User: The target is a PadR family transcriptional regulator from Burkholderiaceae.

Target sequence: MKRQFLGLLARVYVLQFALEVPATVAMLADMLLQYGFQVDIGTVRPLLRTLQMEGYLESVLRDGIGRVYQLTERGREELAASRQHIDELHRRLHAELPTPDTPREA

Starting nanobody, numbered sequentially along the chain: QVQLVESGGGSVQAGGSLRLSCAASGTGVIIAELGWFRQAPGKEREGVAALKVQTGKTYYADSVKGRFTVSLDNAKNTVYLQMNSLKPEDTALYYCAARAYPFFPDGSYILNNYWGQGTQVTVSA

Computed backbone of the complex, before any changes:
Amino acid sequence: MKRQFLGLLARVYVLQFALEVPATVAMLADMLLQYGFQVDIGTVRPLLRTLQMEGYLESVLRDGIGRVYQLTERGREELAASRQHIDELHRRLHAELPTPDTPREA
Amino acid sequence: QVQLVESGGGSVQAGGSLRLSCAASGTGVIIAELGWFRQAPGKEREGVAALKVQTGKTYYADSVKGRFTVSLDNAKNTVYLQMNSLKPEDTALYYCAARAYPFFPDGSYILNNYWGQGTQVTVSA
């Protein structure tokens, strides 16, 4: 359950990272490991293939590097939509903890 | 391997302008960020301006906002720092810097920071 929830979030992290820098599967796996996901290249590669098949990622071979991934226009739209949902969830979660009012002037 | 070569430093009177250039080169490397740091005598090195290579998003130190502009020419692999309204406090050795992923033949990589040799900027009152 916890691993499944983190796996759903992993898509958003991958799209965000690939927006910011052209990335290999090794770079994406390392990034996910740093965020606490239990992944390796073998678990990340199927995720990348799925995102490619959905039209969110594309890849090219780069000399001296290997296959690098970047967002398509559809991928940018999907990331923006995902960020909006995450922003709304974050706002609603914090709305349950109202901050006491600061005392007004004397 | 990433190589950074700065140019464009010099002396100018307060209120003047200078444009620094940094040519970035390397094979088998992904460059994520390019930017500028500076170090005045007796002071710690500080960040001045940077950009993310893929998105073009820029960042500036508060002390230079509105006066300095960082930009990238992808065709020339060259980052620029346009410095306007220069002040004596801007006097420093300016370094080009990169955050980059060089790759080894086996497909492994290292994320590291890379520095140029620096170019001197001197602003007289």

Reply: Every structure and binding effect described here is computed rather than measured.

User: Is Y to M at position 109 of the binder a gain-of-affinity mutation?

Reply: No, it reduces predicted affinity. In CDR3, Y109 rests against the target's helical A26 and M27 and hydrogen bonds to D30. Methionine keeps that packing and adds T24, but has no hydroxyl for D30. Elsewhere, the binder's Y101 gains target F17, while its F103 loses T24 and M27 and its T55 loses L19. The starting design remains the parent sequence.

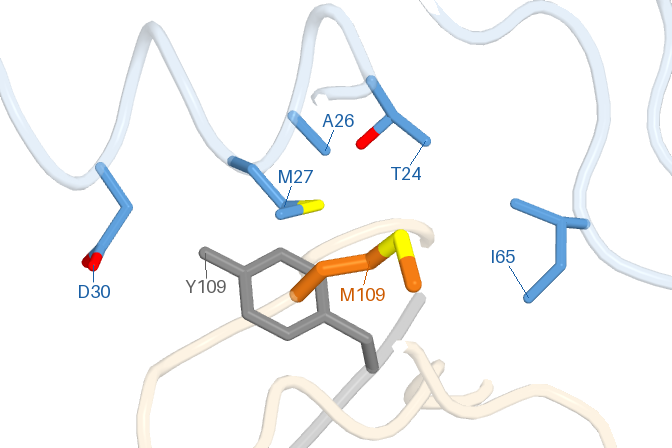
Y to M at position 109 near target T24, A26, M27 and D30, with the old side chain gray, the new one orange and the target's residues blue. Here and below, any dashes link polar atoms that lie close in one sampled model; some don't hold up in repeat predictions, and the text doesn't count them.

User: What does F to M at position 103 do to affinity?

Reply: It is predicted to lower it sharply. F103, also in CDR3, lies against the target's T24, M27 and I65. The variant has no reliable modelled placement, so its new contacts are unknown. A flexible chain may be a poor substitute for a broad, rigid ring.

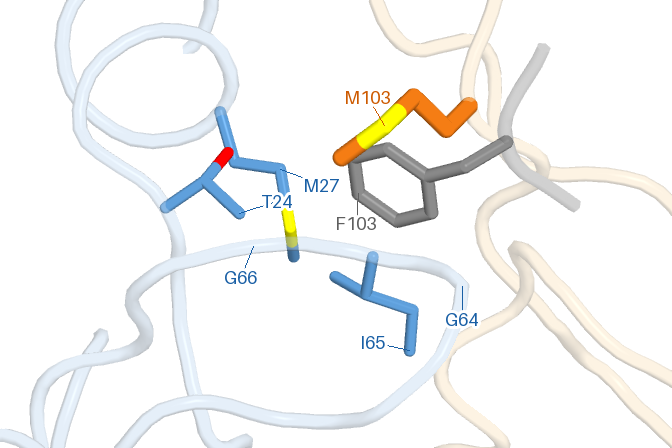
F to M at position 103, beside target T24, M27 and I65.

User: With S in place of Y at position 109, would the binder hold on more firmly?

Reply: No, far less firmly in the prediction, and no convincing complex emerges. Serine keeps a hydroxyl, but is probably too short to reach the target's D30 or cover A26 and M27.

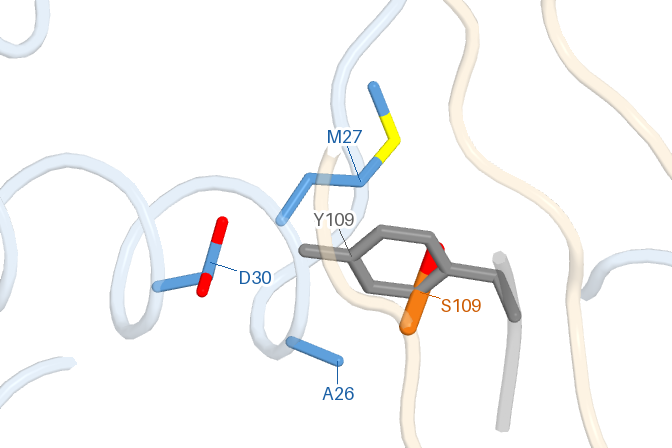
Y to S at position 109, with target A26, M27 and D30.

User: Does Q to D at position 54 bring a gain in affinity?

Reply: No, computed affinity falls steeply. Q54 in CDR2 hydrogen bonds to the backbone of target A18 and L19 and nestles against E20, V21 and P22. The variant's position on the target is uncertain. Aspartate is shorter, lacks the amide's hydrogen bond donor and could be repelled by E20.

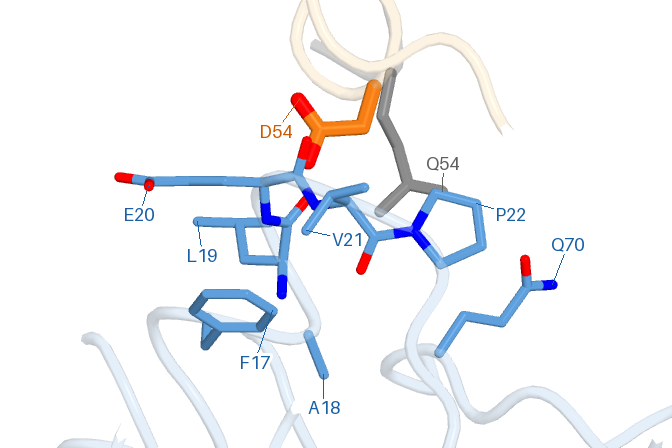
Q to D at position 54, overlaid on the earlier design's pose, with target residues A18 through P22.

User: How does V to E at position 29 affect affinity?

Reply: It lowers predicted affinity greatly, leaving no dependable binding arrangement. V29 in CDR1 makes a backbone hydrogen bond to the target's R62. Glutamate could in principle keep such a bond, so that contact doesn't explain the loss. The new charge may unsettle the loop.

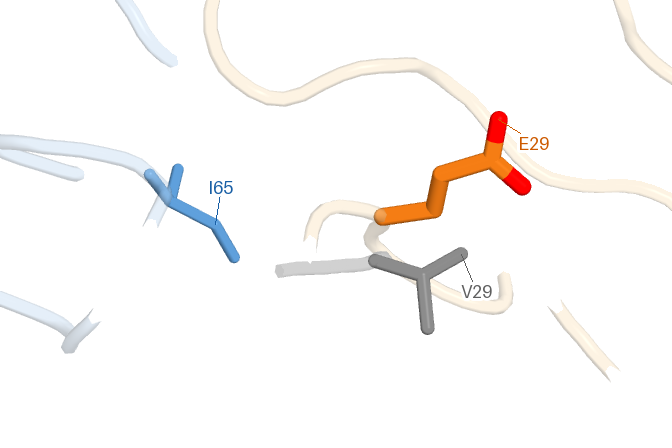
V to E at position 29, overlaid on the earlier design's pose, near target I65.

User: Would I to P at position 30 give a firmer hold?

Reply: No, the expected hold is much weaker. I30 in CDR1 fills a hydrophobic patch formed by the target's P22, M27 and I65. The variant cannot be placed with confidence. Proline has less reach and restricts the backbone, which might also disturb the neighboring bond to target R62.

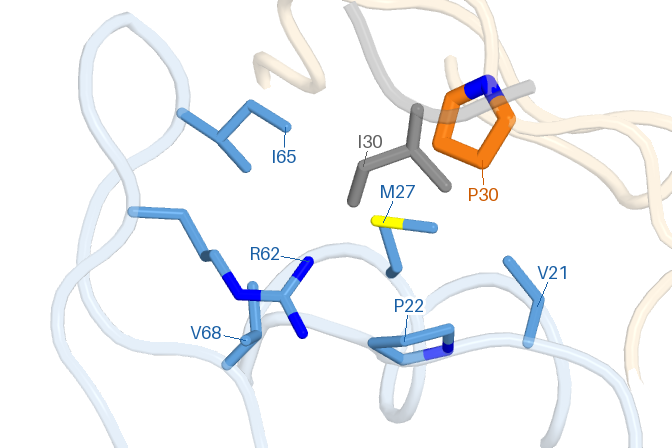
I to P at position 30, among target P22, M27, R62 and I65.

User: Is F to I at position 103 a gain-of-affinity mutation?

Reply: No, predicted affinity drops heavily, again without a trustworthy complex. Like methionine, isoleucine is hydrophobic, yet neither replaces phenylalanine. This suggests that the target's T24, M27 and I65 suit the ring's shape as well as its greasiness.

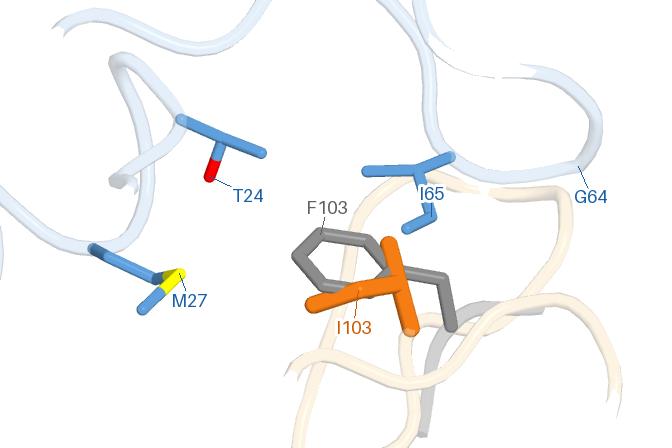
F to I at position 103, next to target T24, M27 and I65.

User: What does G to A at position 28 do to affinity?

Reply: It raises predicted affinity. G28 in CDR1 only grazes the target's D63, G64 and I65, whereas alanine settles against G64. A methyl group plausibly fits beside this residue, which has no side chain, and may also steady CDR1. This variant becomes the parent sequence.

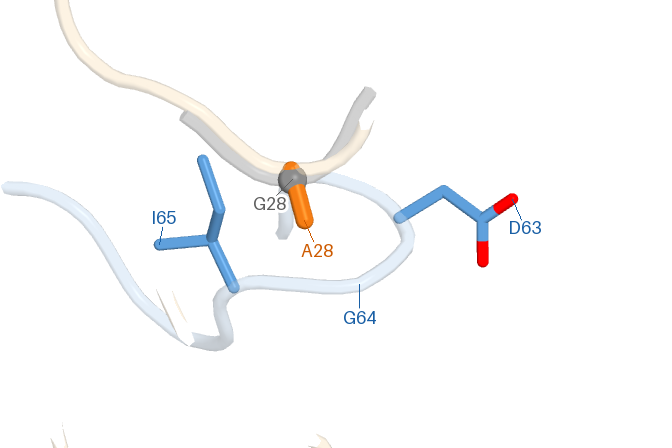
G to A at position 28, facing target D63, G64 and I65.

User: On that new parent sequence, would Y to L at position 109 tighten the grip?

Reply: No, the modelled grip is far weaker, and the binder finds no convincing placement. Leucine could suit the target's A26 and M27, but it is shorter than tyrosine and offers D30 no hydrogen bond.

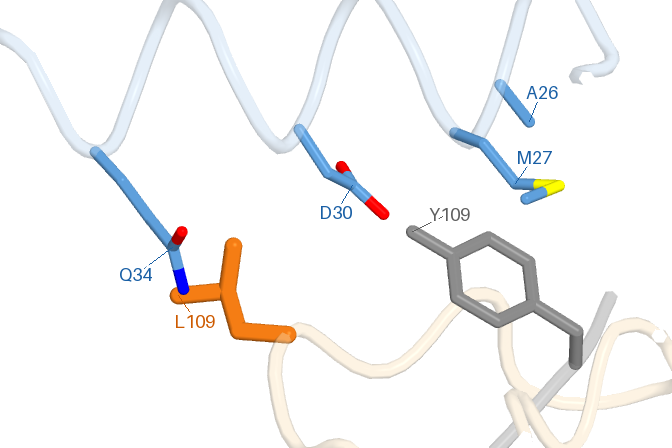
Y to L at position 109, overlaid on the earlier design's pose, with target A26, M27 and D30.

User: Does Y to W at position 109 improve affinity?

Reply: No, it greatly reduces computed affinity, and the arrangement of the complex is unresolved. Tryptophan is aromatic and can donate a hydrogen bond, but its wider ring may be unable to sit on the target's A26 and M27 while pointing that donor at D30.

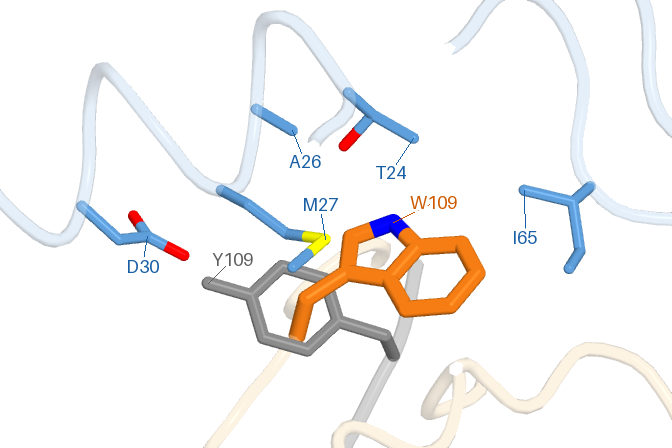
Y to W at position 109, near target T24, A26, M27 and D30.

User: What effect does A to L at position 32 have?

Reply: It lowers predicted affinity by a wide margin. A32 in CDR1 touches the target's V21, and so does leucine. However, the binder's Q54 loses its hydrogen bond to the target's L19 backbone, and its T55 loses contact with L19 too. The extra bulk seems to push CDR2 out of position.

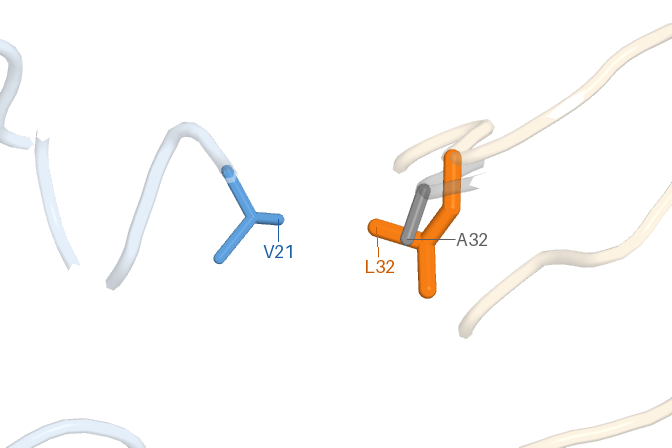
A to L at position 32, beside target V21.

User: With A to I at position 32, would the binder hold on more firmly?

Reply: No, it is expected to hold less firmly, though the cost is smaller than with leucine. Isoleucine still meets only the target's V21, while the binder's I30 loses M27 and its T55 loses L19. Both larger residues appear to disrupt nearby contacts without gaining a partner.

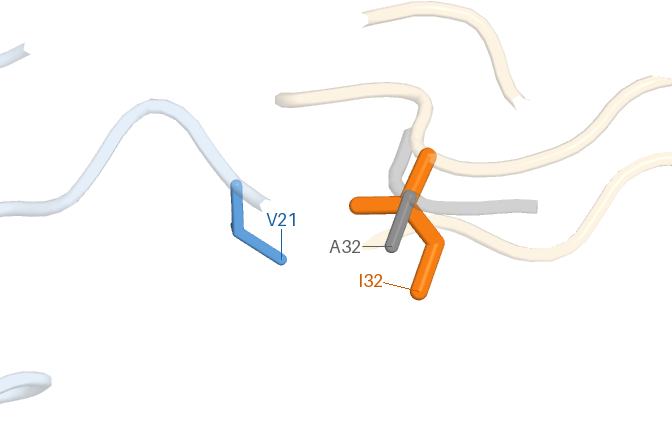
A to I at position 32, beside target V21.

User: Is A to F at position 28 a gain-of-affinity mutation?

Reply: No, it reduces modelled affinity. Phenylalanine keeps alanine's contact with target G64 and adds D63, so lost packing is not the explanation. A large hydrophobic ring may be poorly matched to a loop bearing a charged aspartate. The parent sequence keeps A28.

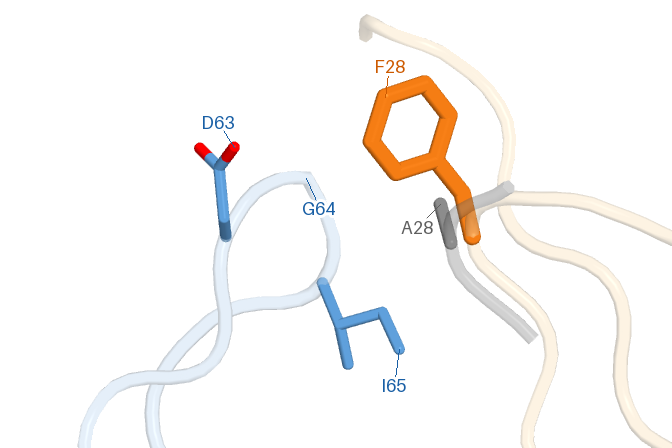
A to F at position 28, with target D63, G64 and I65.

User: What does P to V at position 102 do to affinity?

Reply: It raises predicted affinity. Neither residue at this CDR3 position touches the target consistently, and the binder's I30 and A32 actually lose their contacts with target M27 and V21, respectively. The contacts therefore don't explain the gain. Removing proline's constraint might help the flanking Y101 and F103 settle. The parent sequence now carries both A28 and V102.

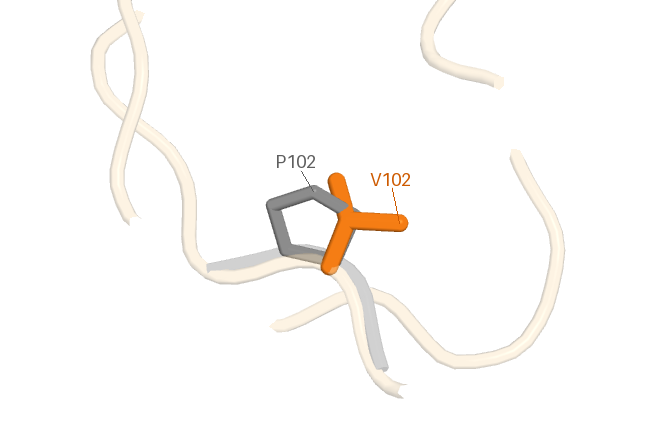
P to V at position 102, with no target residue close enough to be drawn.

User: From there, would Y to K at position 109 give a firmer hold?

Reply: No, the predicted hold is weaker. In this parent sequence, Y109 lies against the target's A26, M27 and D30 and hydrogen bonds to D30. Lysine keeps A26 and M27 and forms a salt bridge with D30, while the binder's K52 regains a salt bridge to target E20. Charge pairing apparently cannot make up for the ring, perhaps because lysine is more flexible and costly to shield from water.

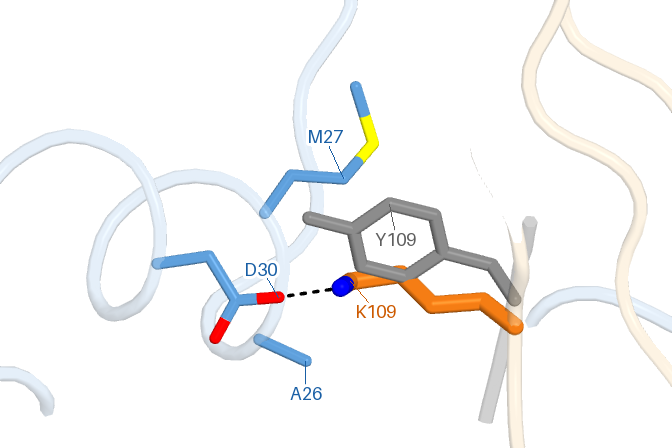
Y to K at position 109, facing target A26, M27 and D30.

User: Does Q to V at position 54 increase affinity?

Reply: No, computed affinity declines. Valine still touches the target's E20 and P22, but loses V21 and the hydrogen bonds to the A18 and L19 backbone. Together with the aspartate variant, this suggests that the site favors glutamine's length and neutral amide.

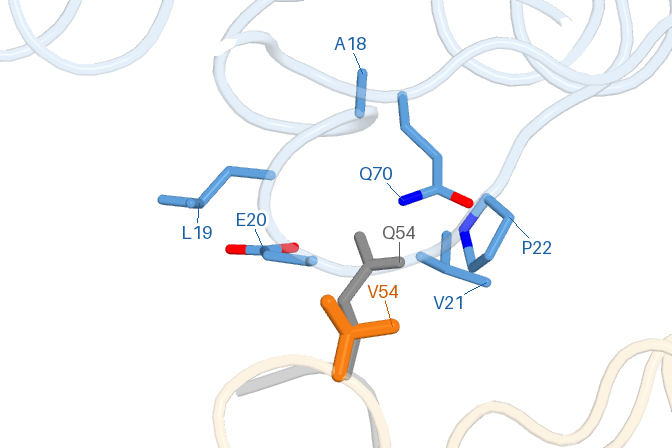
Q to V at position 54, alongside target residues A18 through P22.

User: How does I to V at position 30 change affinity?

Reply: It lowers predicted affinity. I30 now spans the target's P22, I65 and V68, whereas valine, one carbon smaller, keeps only P22. As with proline, a shorter side chain probably leaves this hydrophobic patch underfilled.

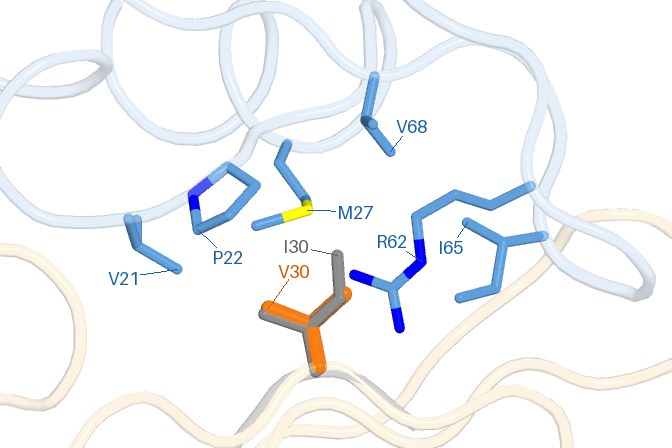
I to V at position 30, among target P22, I65 and V68.

User: With V102 in place, would Y to W at position 109 make the binder hold on more firmly?

Reply: No, it is again expected to hold far less firmly. This time the modelled complex shows tryptophan against the target's M27 and D30, but without the A26 contact or the hydrogen bond to D30. The binder's I30 also loses target V68, consistent with a bulky ring shifting the fit.

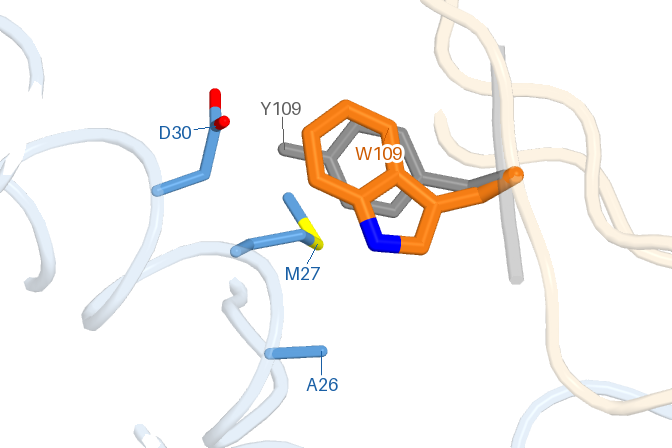
Y to W at position 109, with target A26, M27 and D30.

User: Is Y to V at position 109 a gain-of-affinity mutation?

Reply: No, it cuts predicted affinity severely. Valine retains the target's A26 and M27 but loses D30 entirely, probably because it is short and nonpolar. A new hydrogen bond from the binder's Q54 to target Q70 does not compensate, and the parent sequence keeps Y109.

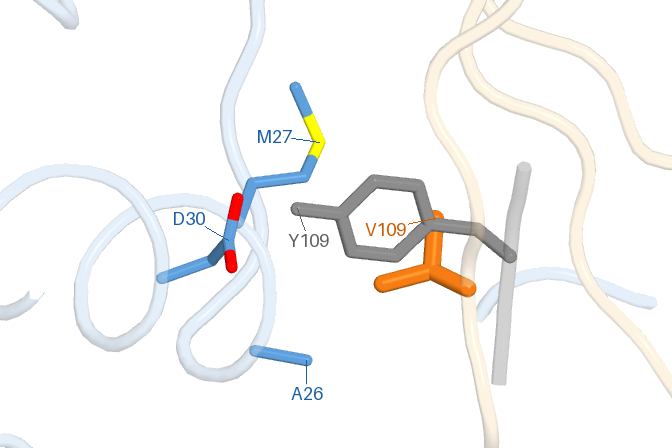
Y to V at position 109, near target A26, M27 and D30.

User: Which design comes out best overall, and what does this target want from a binder?

Reply: The best design combines G to A at position 28 with P to V at position 102. It is predicted to bind far better than the starting nanobody, although confidence in its modelled interface is only moderate.

Its sequence is: QVQLVESGGGSVQAGGSLRLSCAASGTAVIIAELGWFRQAPGKEREGVAALKVQTGKTYYADSVKGRFTVSLDNAKNTVYLQMNSLKPEDTALYYCAARAYVFFPDGSYILNNYWGQGTQVTVSA

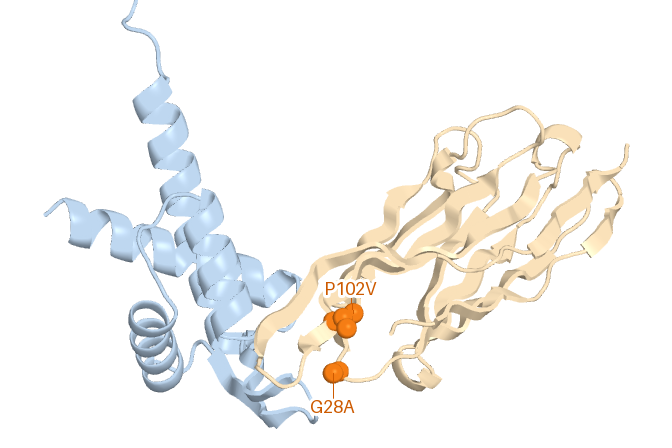
The whole final complex, with the target pale blue, the binder pale orange and the side chains that differ from the start shown as orange spheres.

In CDR3, the predictions favor aromatic rings around the target's M27. Y101 touches that residue, though it is never varied, and F103 also covers T24 and I65. Y109 combines packing on A26 and M27 with a hydrogen bond to D30, and outperforms every replacement tried, with the long, flexible methionine and lysine costing least. At position 102, valine is preferred to proline, apparently for an indirect reason.

In CDR2, they favor glutamine at position 54, whose amide reaches the backbone of target A18 and L19. In CDR1, they favor a small alanine at 28 against target G64, V29 with its backbone hydrogen bond to R62, and isoleucine at 30 to span P22, I65 and V68.

The predictions argue against a large ring at binder position 28, bulky side chains at 32, acidic residues at 29 or 54, shorter side chains at 30 or 54, and giving up the phenylalanine at 103 or the tyrosine at 109.